Interviewer: How does a small protein grip a site that combines an exposed strand, greasy side chains and acidic loops? The target is a SET domain-containing protein-lysine N-methyltransferase from Gammaproteobacteria.

Target sequence: MVVAIDHCKKDELICEGKPTGVAATRDNHSLQVGHQIHVHLDEPAQIFAHSCEPNLYINNNEFGGYNFYAVRDIEPGEMLAFHYGMSEANSIAVSECHCGADNCYGRSVGFKEAEPHLQHYLHDLGVADYLSRWYKHQMPSS

Starting 64-residue minibinder: QSFRELAKEYGGDKSIAKKELENSKIVKFNGHEILSVKRLDKNRIVIYYKKRGRRLASIYEINQ

Predicted complex (target, then binder):
């Protein structure tokens, strides 16, 4: 779990998450960066919690990992969390959610598993490039 | 070297890294500025550090 000690501004870059290795098998700490590619990130990026109401969003970085940005102003004492569906196409069956949000389902939902309104919400905030490309191909607009 | 491994060594009470961090000095570890490492309770260690000019705290569970 990671907690903010200082105030963070909306859209501030909080963390550059850099790969430490490819995860041969998915686990509770691996992050998906492509349709069949999972990595471990350096800390604190690898230990950010999941929340159904995240205060972090992501974009790919030049290192093959993720940069983490503030969705809104973050007050001191807040737990830093992103929605794992921002990186994961499908959740692992043993993943558990302890975010404490009122609408928490009890586990993270992967991006491709999410209902359309959740996909749109996450895409608007900031998701992995491979998911954004997949999402745009599902839409009829060009 | 990860913060999780550092927390486990600190919780083990027999580590060179523990000795360096108990002095509460700024220590560079894998490119991070470590401000302090503290035991919250019997099962949890907190690492305070700076990232991009902001202070963060990472909390780890240890089984000891």
């Amino acid at each position: 779990m990671v907690v903010a000690i200082d105030h963070c501004k909306k859209d501030e870059l909080i963390c550059e998450g850099k790969p430490t290795g490819v995860a041969a098998t998915r686990d509770n700490h691996s992050l998906q960066v492509g349709h069949q590619i999972h990595v471990h990130l350096d800390e604190p990026a690898q230990i950010f919690a999941h929340s159904c109401e995240p205060n972090l969003y992501i974009n790919n970085n030049e290192f093959g990992g993720y940069n983490f940005y503030a969705v809104r102003d973050i007050e001191p004492g807040e737990m830093l969390a992103f929605h794992y569906g921002m990186s994961e196409a499908n959740s692992i069956a043993v993943s558990e959610c302890h975010c404490g949000a009122d609408n928490c389902y009890g586990r993270s939902v992967g991006f491709k598993e999410a209902e359309p309104h959740l996909q749109h919400y996450l895409h608007d905030l900031g998701v992995a490039d491979y998911l954004s490309r997949w999402y745009k191909h599902q839409m009829p607009s060009s | 070297q990860s913060f999780r491994e550092l927390a486990k060594e600190y919780g083990g009470d027999k580590s060179i890294a523990k000795k360096e961090l108990e002095n509460s000095k700024i220590v560079k570890f894998n490119g991070h500025e470590i401000l302090s490492v503290k035991r919250l309770d019997k099962n949890r260690i907190v690492i305070y550090y700076k990232k991009r000019g902001r202070r963060l705290a990472s909390i780890y569970e240890i089984n000891q």

Designer: It has to satisfy backbone hydrogen bonds, cover nonpolar surface and accommodate negative charge. Here the binder's third strand pairs with target Met1, Val3 and Ile5. Every structure and binding effect we discuss is computed, not measured.

Interviewer: What does the binder replacement Tyr60→Asn do?

Designer: Predicted binding is greatly reduced. Tyr60 hydrogen-bonds to target Glu43 and lies against it and Ile47. Asparagine probably lacks the reach and surface for both jobs, and the mutant has no reliable placement.

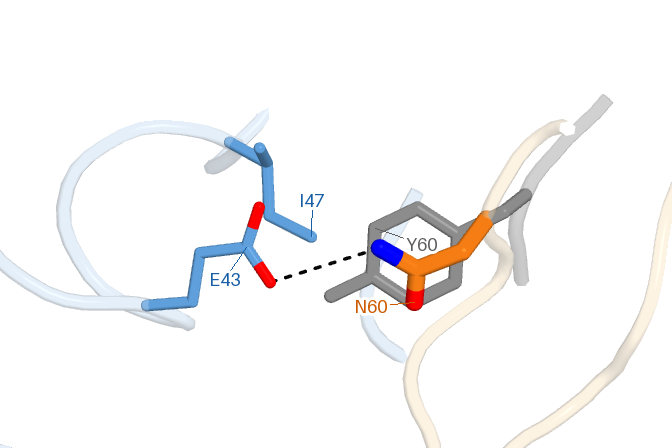
Tyr60→Asn near Glu43 and Ile47, with the old side chain gray, the new one orange and target residues blue. In every panel, a dashed line is a polar contact in that particular model; a bond that most other predictions lack is treated as absent in the text.

Interviewer: And Tyr48→Phe + Arg54→Thr?

Designer: That ranks lower. Tyr48 touches target Ile5, while Arg54 forms a salt bridge with target Glu12. Losing that charge could matter, as could losing the tyrosine hydroxyl, but the docking is too uncertain to tell.

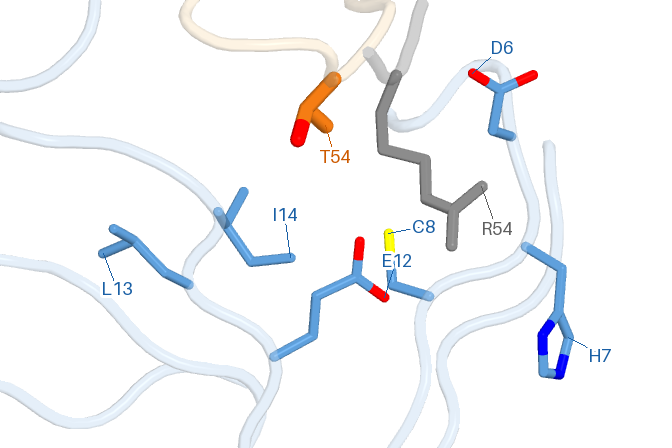
Arg54→Thr near target Asp6, Glu12 and Leu13.

Interviewer: What about Lys51→Met?

Designer: A predicted gain, making this the working design. Both side chains rest on target Cys15 and Pro44, but methionine covers these nonpolar neighbors without bringing a charge, which probably suits them. Binder Arg55 also adds a backbone hydrogen bond with target Asp6.

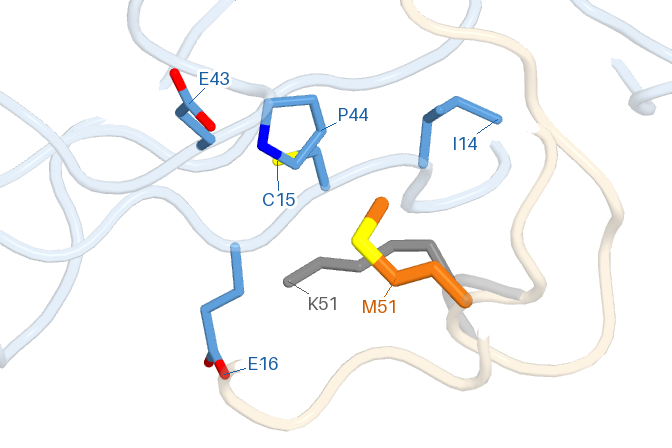
Lys51→Met beside target Cys15 and Pro44.

Interviewer: How does Tyr60→Pro fare?

Designer: It ranks far lower, with no dependable pose. Like asparagine, proline cannot reproduce tyrosine's reach to target Glu43 and Ile47. It also lacks a backbone NH and may distort the strand.

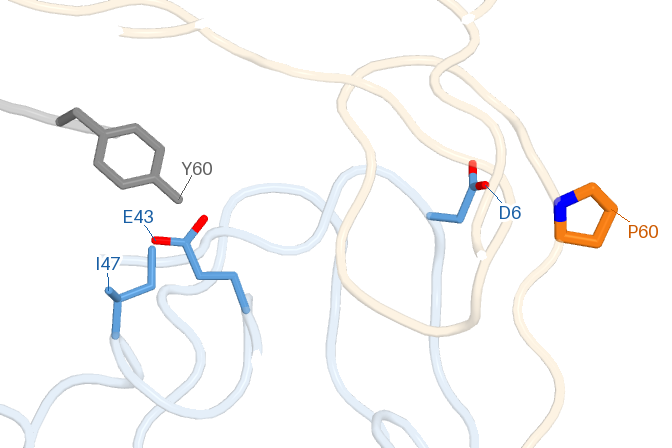
Tyr60→Pro overlaid on the earlier pose, near target Glu43 and Ile47.

Interviewer: Take Tyr48→Leu + Met51→Phe + Arg52→Phe + Leu56→Lys.

Designer: The predicted loss is large. The original residues touch target Ile5, Cys15 and Pro44, Leu13, and Val2, respectively. Lysine beside Val2 seems unfavorable, and the new rings may crowd the interface, but no clear pose emerges and the replacements cannot be separated.

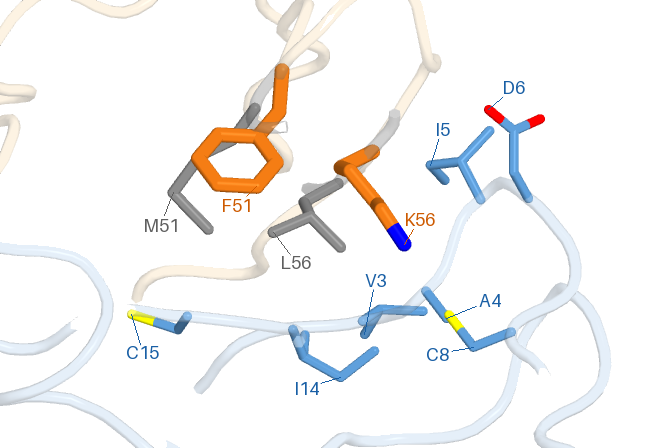
Leu56→Lys + Met51→Phe overlaid on the earlier pose, near target Ala4, Ile14 and Cys15.

Interviewer: What happens with Arg55→Trp + Leu56→His?

Designer: Predicted binding drops sharply. Tryptophan cannot keep Arg55's salt bridge to target Asp6, and histidine is more polar than the leucine against target Val2. Either could explain why the binder finds no convincing position.

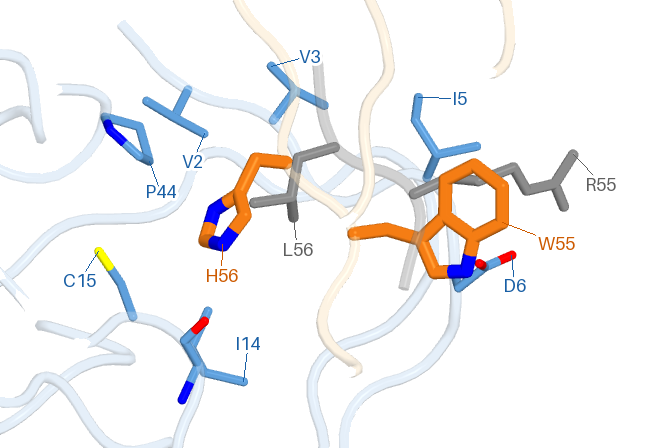
Arg55→Trp + Leu56→His overlaid on the earlier pose, near target Val2, Ile5 and Asp6.

Interviewer: And Arg4→Met + Arg52→Lys + Arg55→Ile + Ser58→Ala?

Designer: This mutant ranks lower, and its pose shifts. Ile55 keeps backbone pairing with target Ile5 but gives up the Asp6 salt bridge, a plausible cost. New bridges from binder Lys52 to target Glu16 and binder Lys18 to Asp6 apparently don't compensate. Binder positions 4 and 58 hardly engage the target either way.

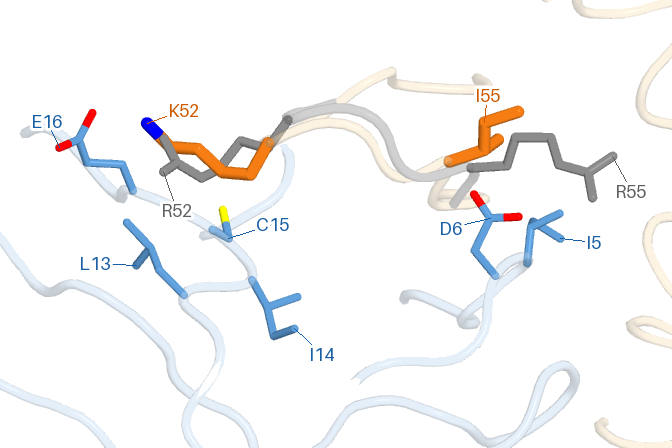
Arg55→Ile + Arg52→Lys near target Ile5, Asp6, Leu13 and Glu16.

Interviewer: What comes of Phe29→Tyr + Leu56→Phe?

Designer: Predicted binding is improved, and both enter the working design. Leu56 reaches only target Val2, whereas phenylalanine also meets Ala4, Cys8, Ile14 and Leu80, apparently filling a hydrophobic pocket. Tyr29 makes new contact with target Glu43 and Pro44, so this mutant alone cannot divide the credit.

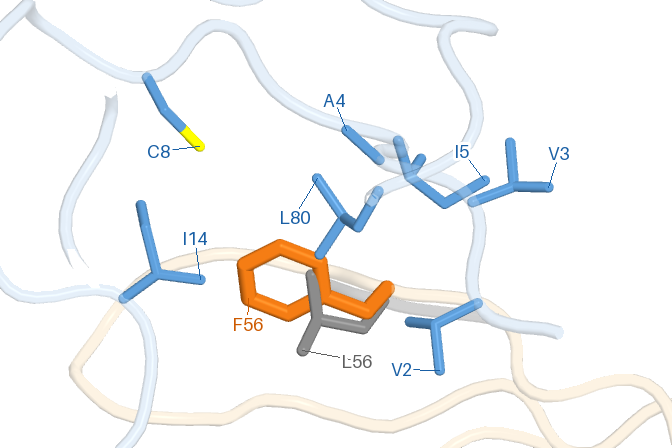
Leu56→Phe among target Val2, Ala4, Cys8, Ile14 and Leu80.

Interviewer: How about Tyr49→Val + Ala57→Phe?

Designer: A predicted loss. Valine gives up Tyr49's contact with target Pro44. Phe57 retains the strand pairing and adds packing on target Val3, but binder Met51 slips off target Ile14. The missing tyrosine or the added bulk could be responsible.

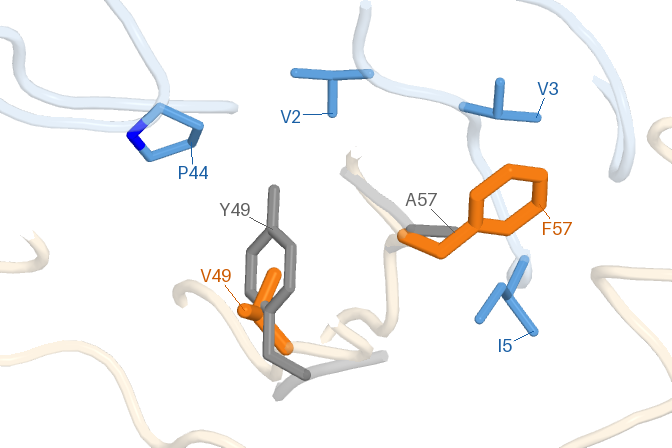
Ala57→Phe + Tyr49→Val near target Val3, Ile5 and Pro44.

Interviewer: What does Phe56→Leu do by itself?

Designer: It ranks lower. Leucine again touches only target Val2, and binder Arg52 loses its bridge to target Glu16. Since Tyr29 stays, this isolates a benefit from Phe56, probably through fuller occupation of the pocket.

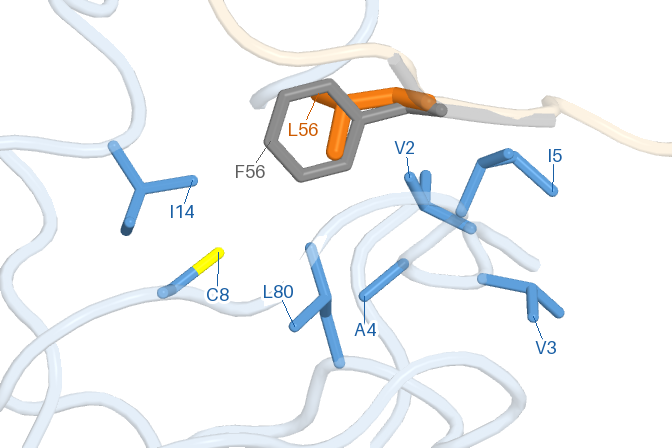
Phe56→Leu among target Val2, Ala4, Cys8, Ile14 and Leu80.

Interviewer: Consider Gly31→Lys + Arg44→Ile + Lys50→Arg + Arg54→Lys.

Designer: Together they rank higher and become the working design. Lys31 creates a salt bridge to target Asp42, and binder Lys28 gains one to Glu43. Lys54 keeps the bridge to target Glu12, adds a hydrogen bond to the His7 backbone, and no longer shows arginine's close approach to positively charged target Lys9. Binder positions 44 and 50 make no lasting contact. Better charge matching is a reasonable explanation, though no replacement is isolated.

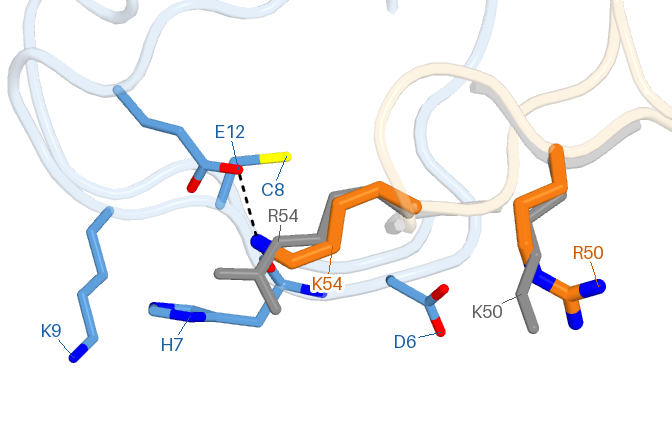
Arg54→Lys + Lys50→Arg, with target Asp6, His7, Lys9 and Glu12.

Interviewer: And Arg39→Trp + Glu61→Asp?

Designer: Predicted binding is essentially unchanged, so the working design stays. Neither position engages the target before or after, although binder Tyr48 loses contact with target Ile5.

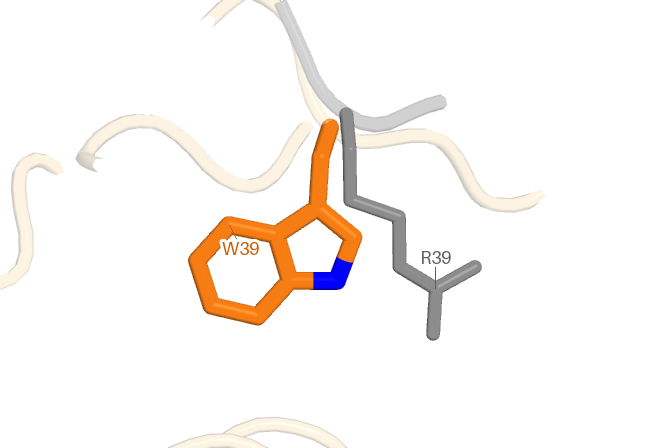
Arg39→Trp, with no target residue close enough to draw.

Interviewer: What about Ser2→Thr?

Designer: The mutant ranks lower. Neither residue holds a steady contact with the target, so the interface doesn't explain it.

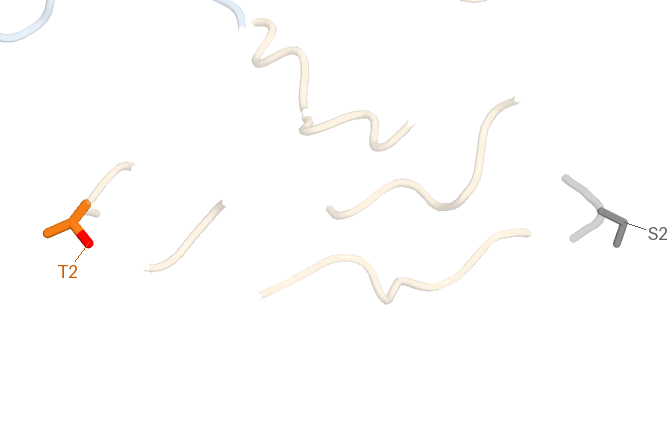
Ser2→Thr with the old binder overlaid on the new pose and no target residue nearby.

Interviewer: How does His32→Pro turn out?

Designer: It brings a large predicted loss. His32 hydrogen-bonds to the backbone of target Glu43 and leans on Pro44, while proline only grazes them. Binder Lys28 and Tyr29 also let go of Glu43, suggesting that the histidine or its loop shape positions this whole patch.

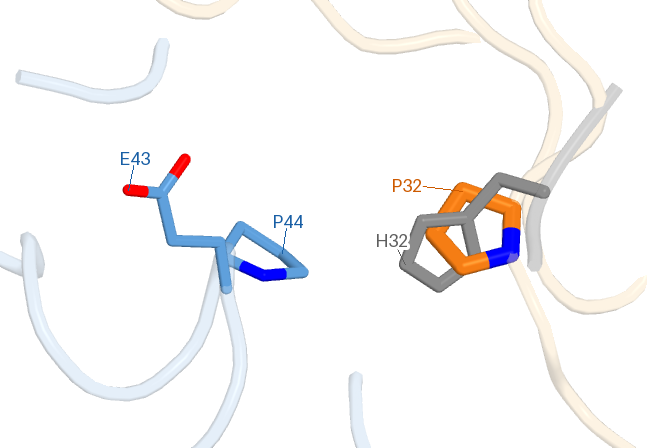
His32→Pro beside target Glu43 and Pro44.

Interviewer: And Val27→Ala?

Designer: It ranks about level and isn't carried forward. This helix position makes no persistent target contact with either side chain.

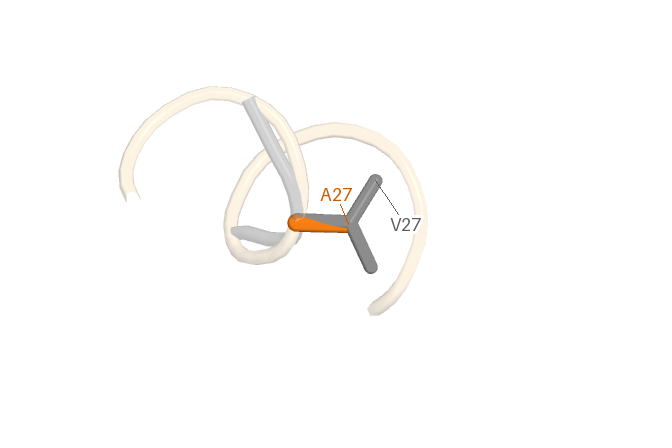
Val27→Ala, with no target residue within drawing range.

Interviewer: What of Lys31→Tyr + Met51→Leu + Phe56→Lys + Ile59→Leu?

Designer: Predicted binding is much reduced, with no trustworthy pose. Tyrosine cannot form the salt bridge to target Asp42, and lysine would put charge into Phe56's greasy pocket. The leucines could also alter packing on target Cys15, Pro44 and Met1, so the blame remains uncertain.

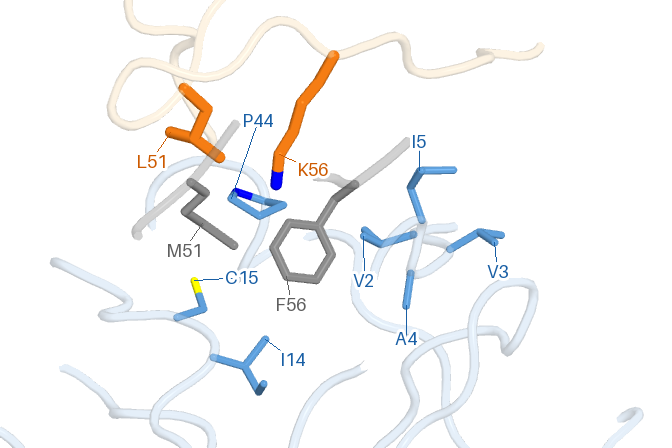
Phe56→Lys + Met51→Leu overlaid on the earlier pose, near target Val2, Ala4, Ile14 and Cys15.

Interviewer: Which design comes out best, and what does this target want?

Designer: The best carries Phe29→Tyr + Gly31→Lys + Arg44→Ile + Lys50→Arg + Lys51→Met + Arg54→Lys + Leu56→Phe. It ranks far above the start, with a confidently predicted interface.

Final sequence: QSFRELAKEYGGDKSIAKKELENSKIVKYNKHEILSVKRLDKNIIVIYYRMRGKRFASIYEINQ

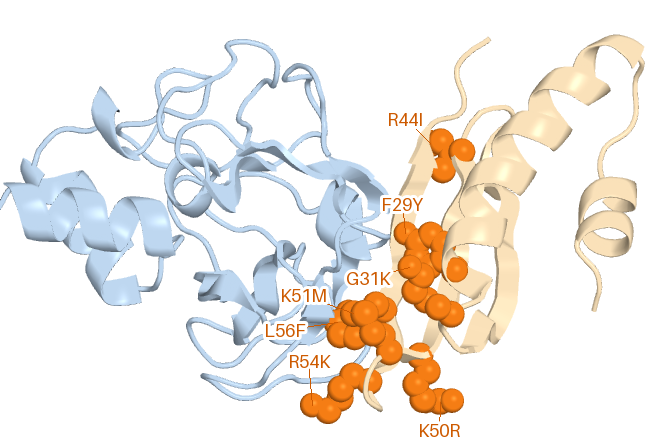
The final complex, with the target pale blue, the binder pale orange and side chains that differ from the start as orange spheres.

Designer: The predictions favor a strand that pairs with the target's first residues through binder Arg55, Ala57 and Ile59. Beside it, they favor Phe56 in the hydrophobic pocket, uncharged Met51 against target Cys15 and Pro44, and Tyr60 and His32 hydrogen-bonding to target Glu43. With less individual evidence, they support binder Tyr48 and Tyr49 covering target Ile5 and Pro44, and positive side chains at binder positions 28, 31, 52, 54 and 55 facing target Glu43, Asp42, Glu16, Glu12 and Asp6, respectively. They argue against shrinking Phe56 or Tyr60 and against proline at binder position 32 or 60. Polar side chains in the pocket and removal of salt bridges also look unfavorable, though those appear only in combined mutants.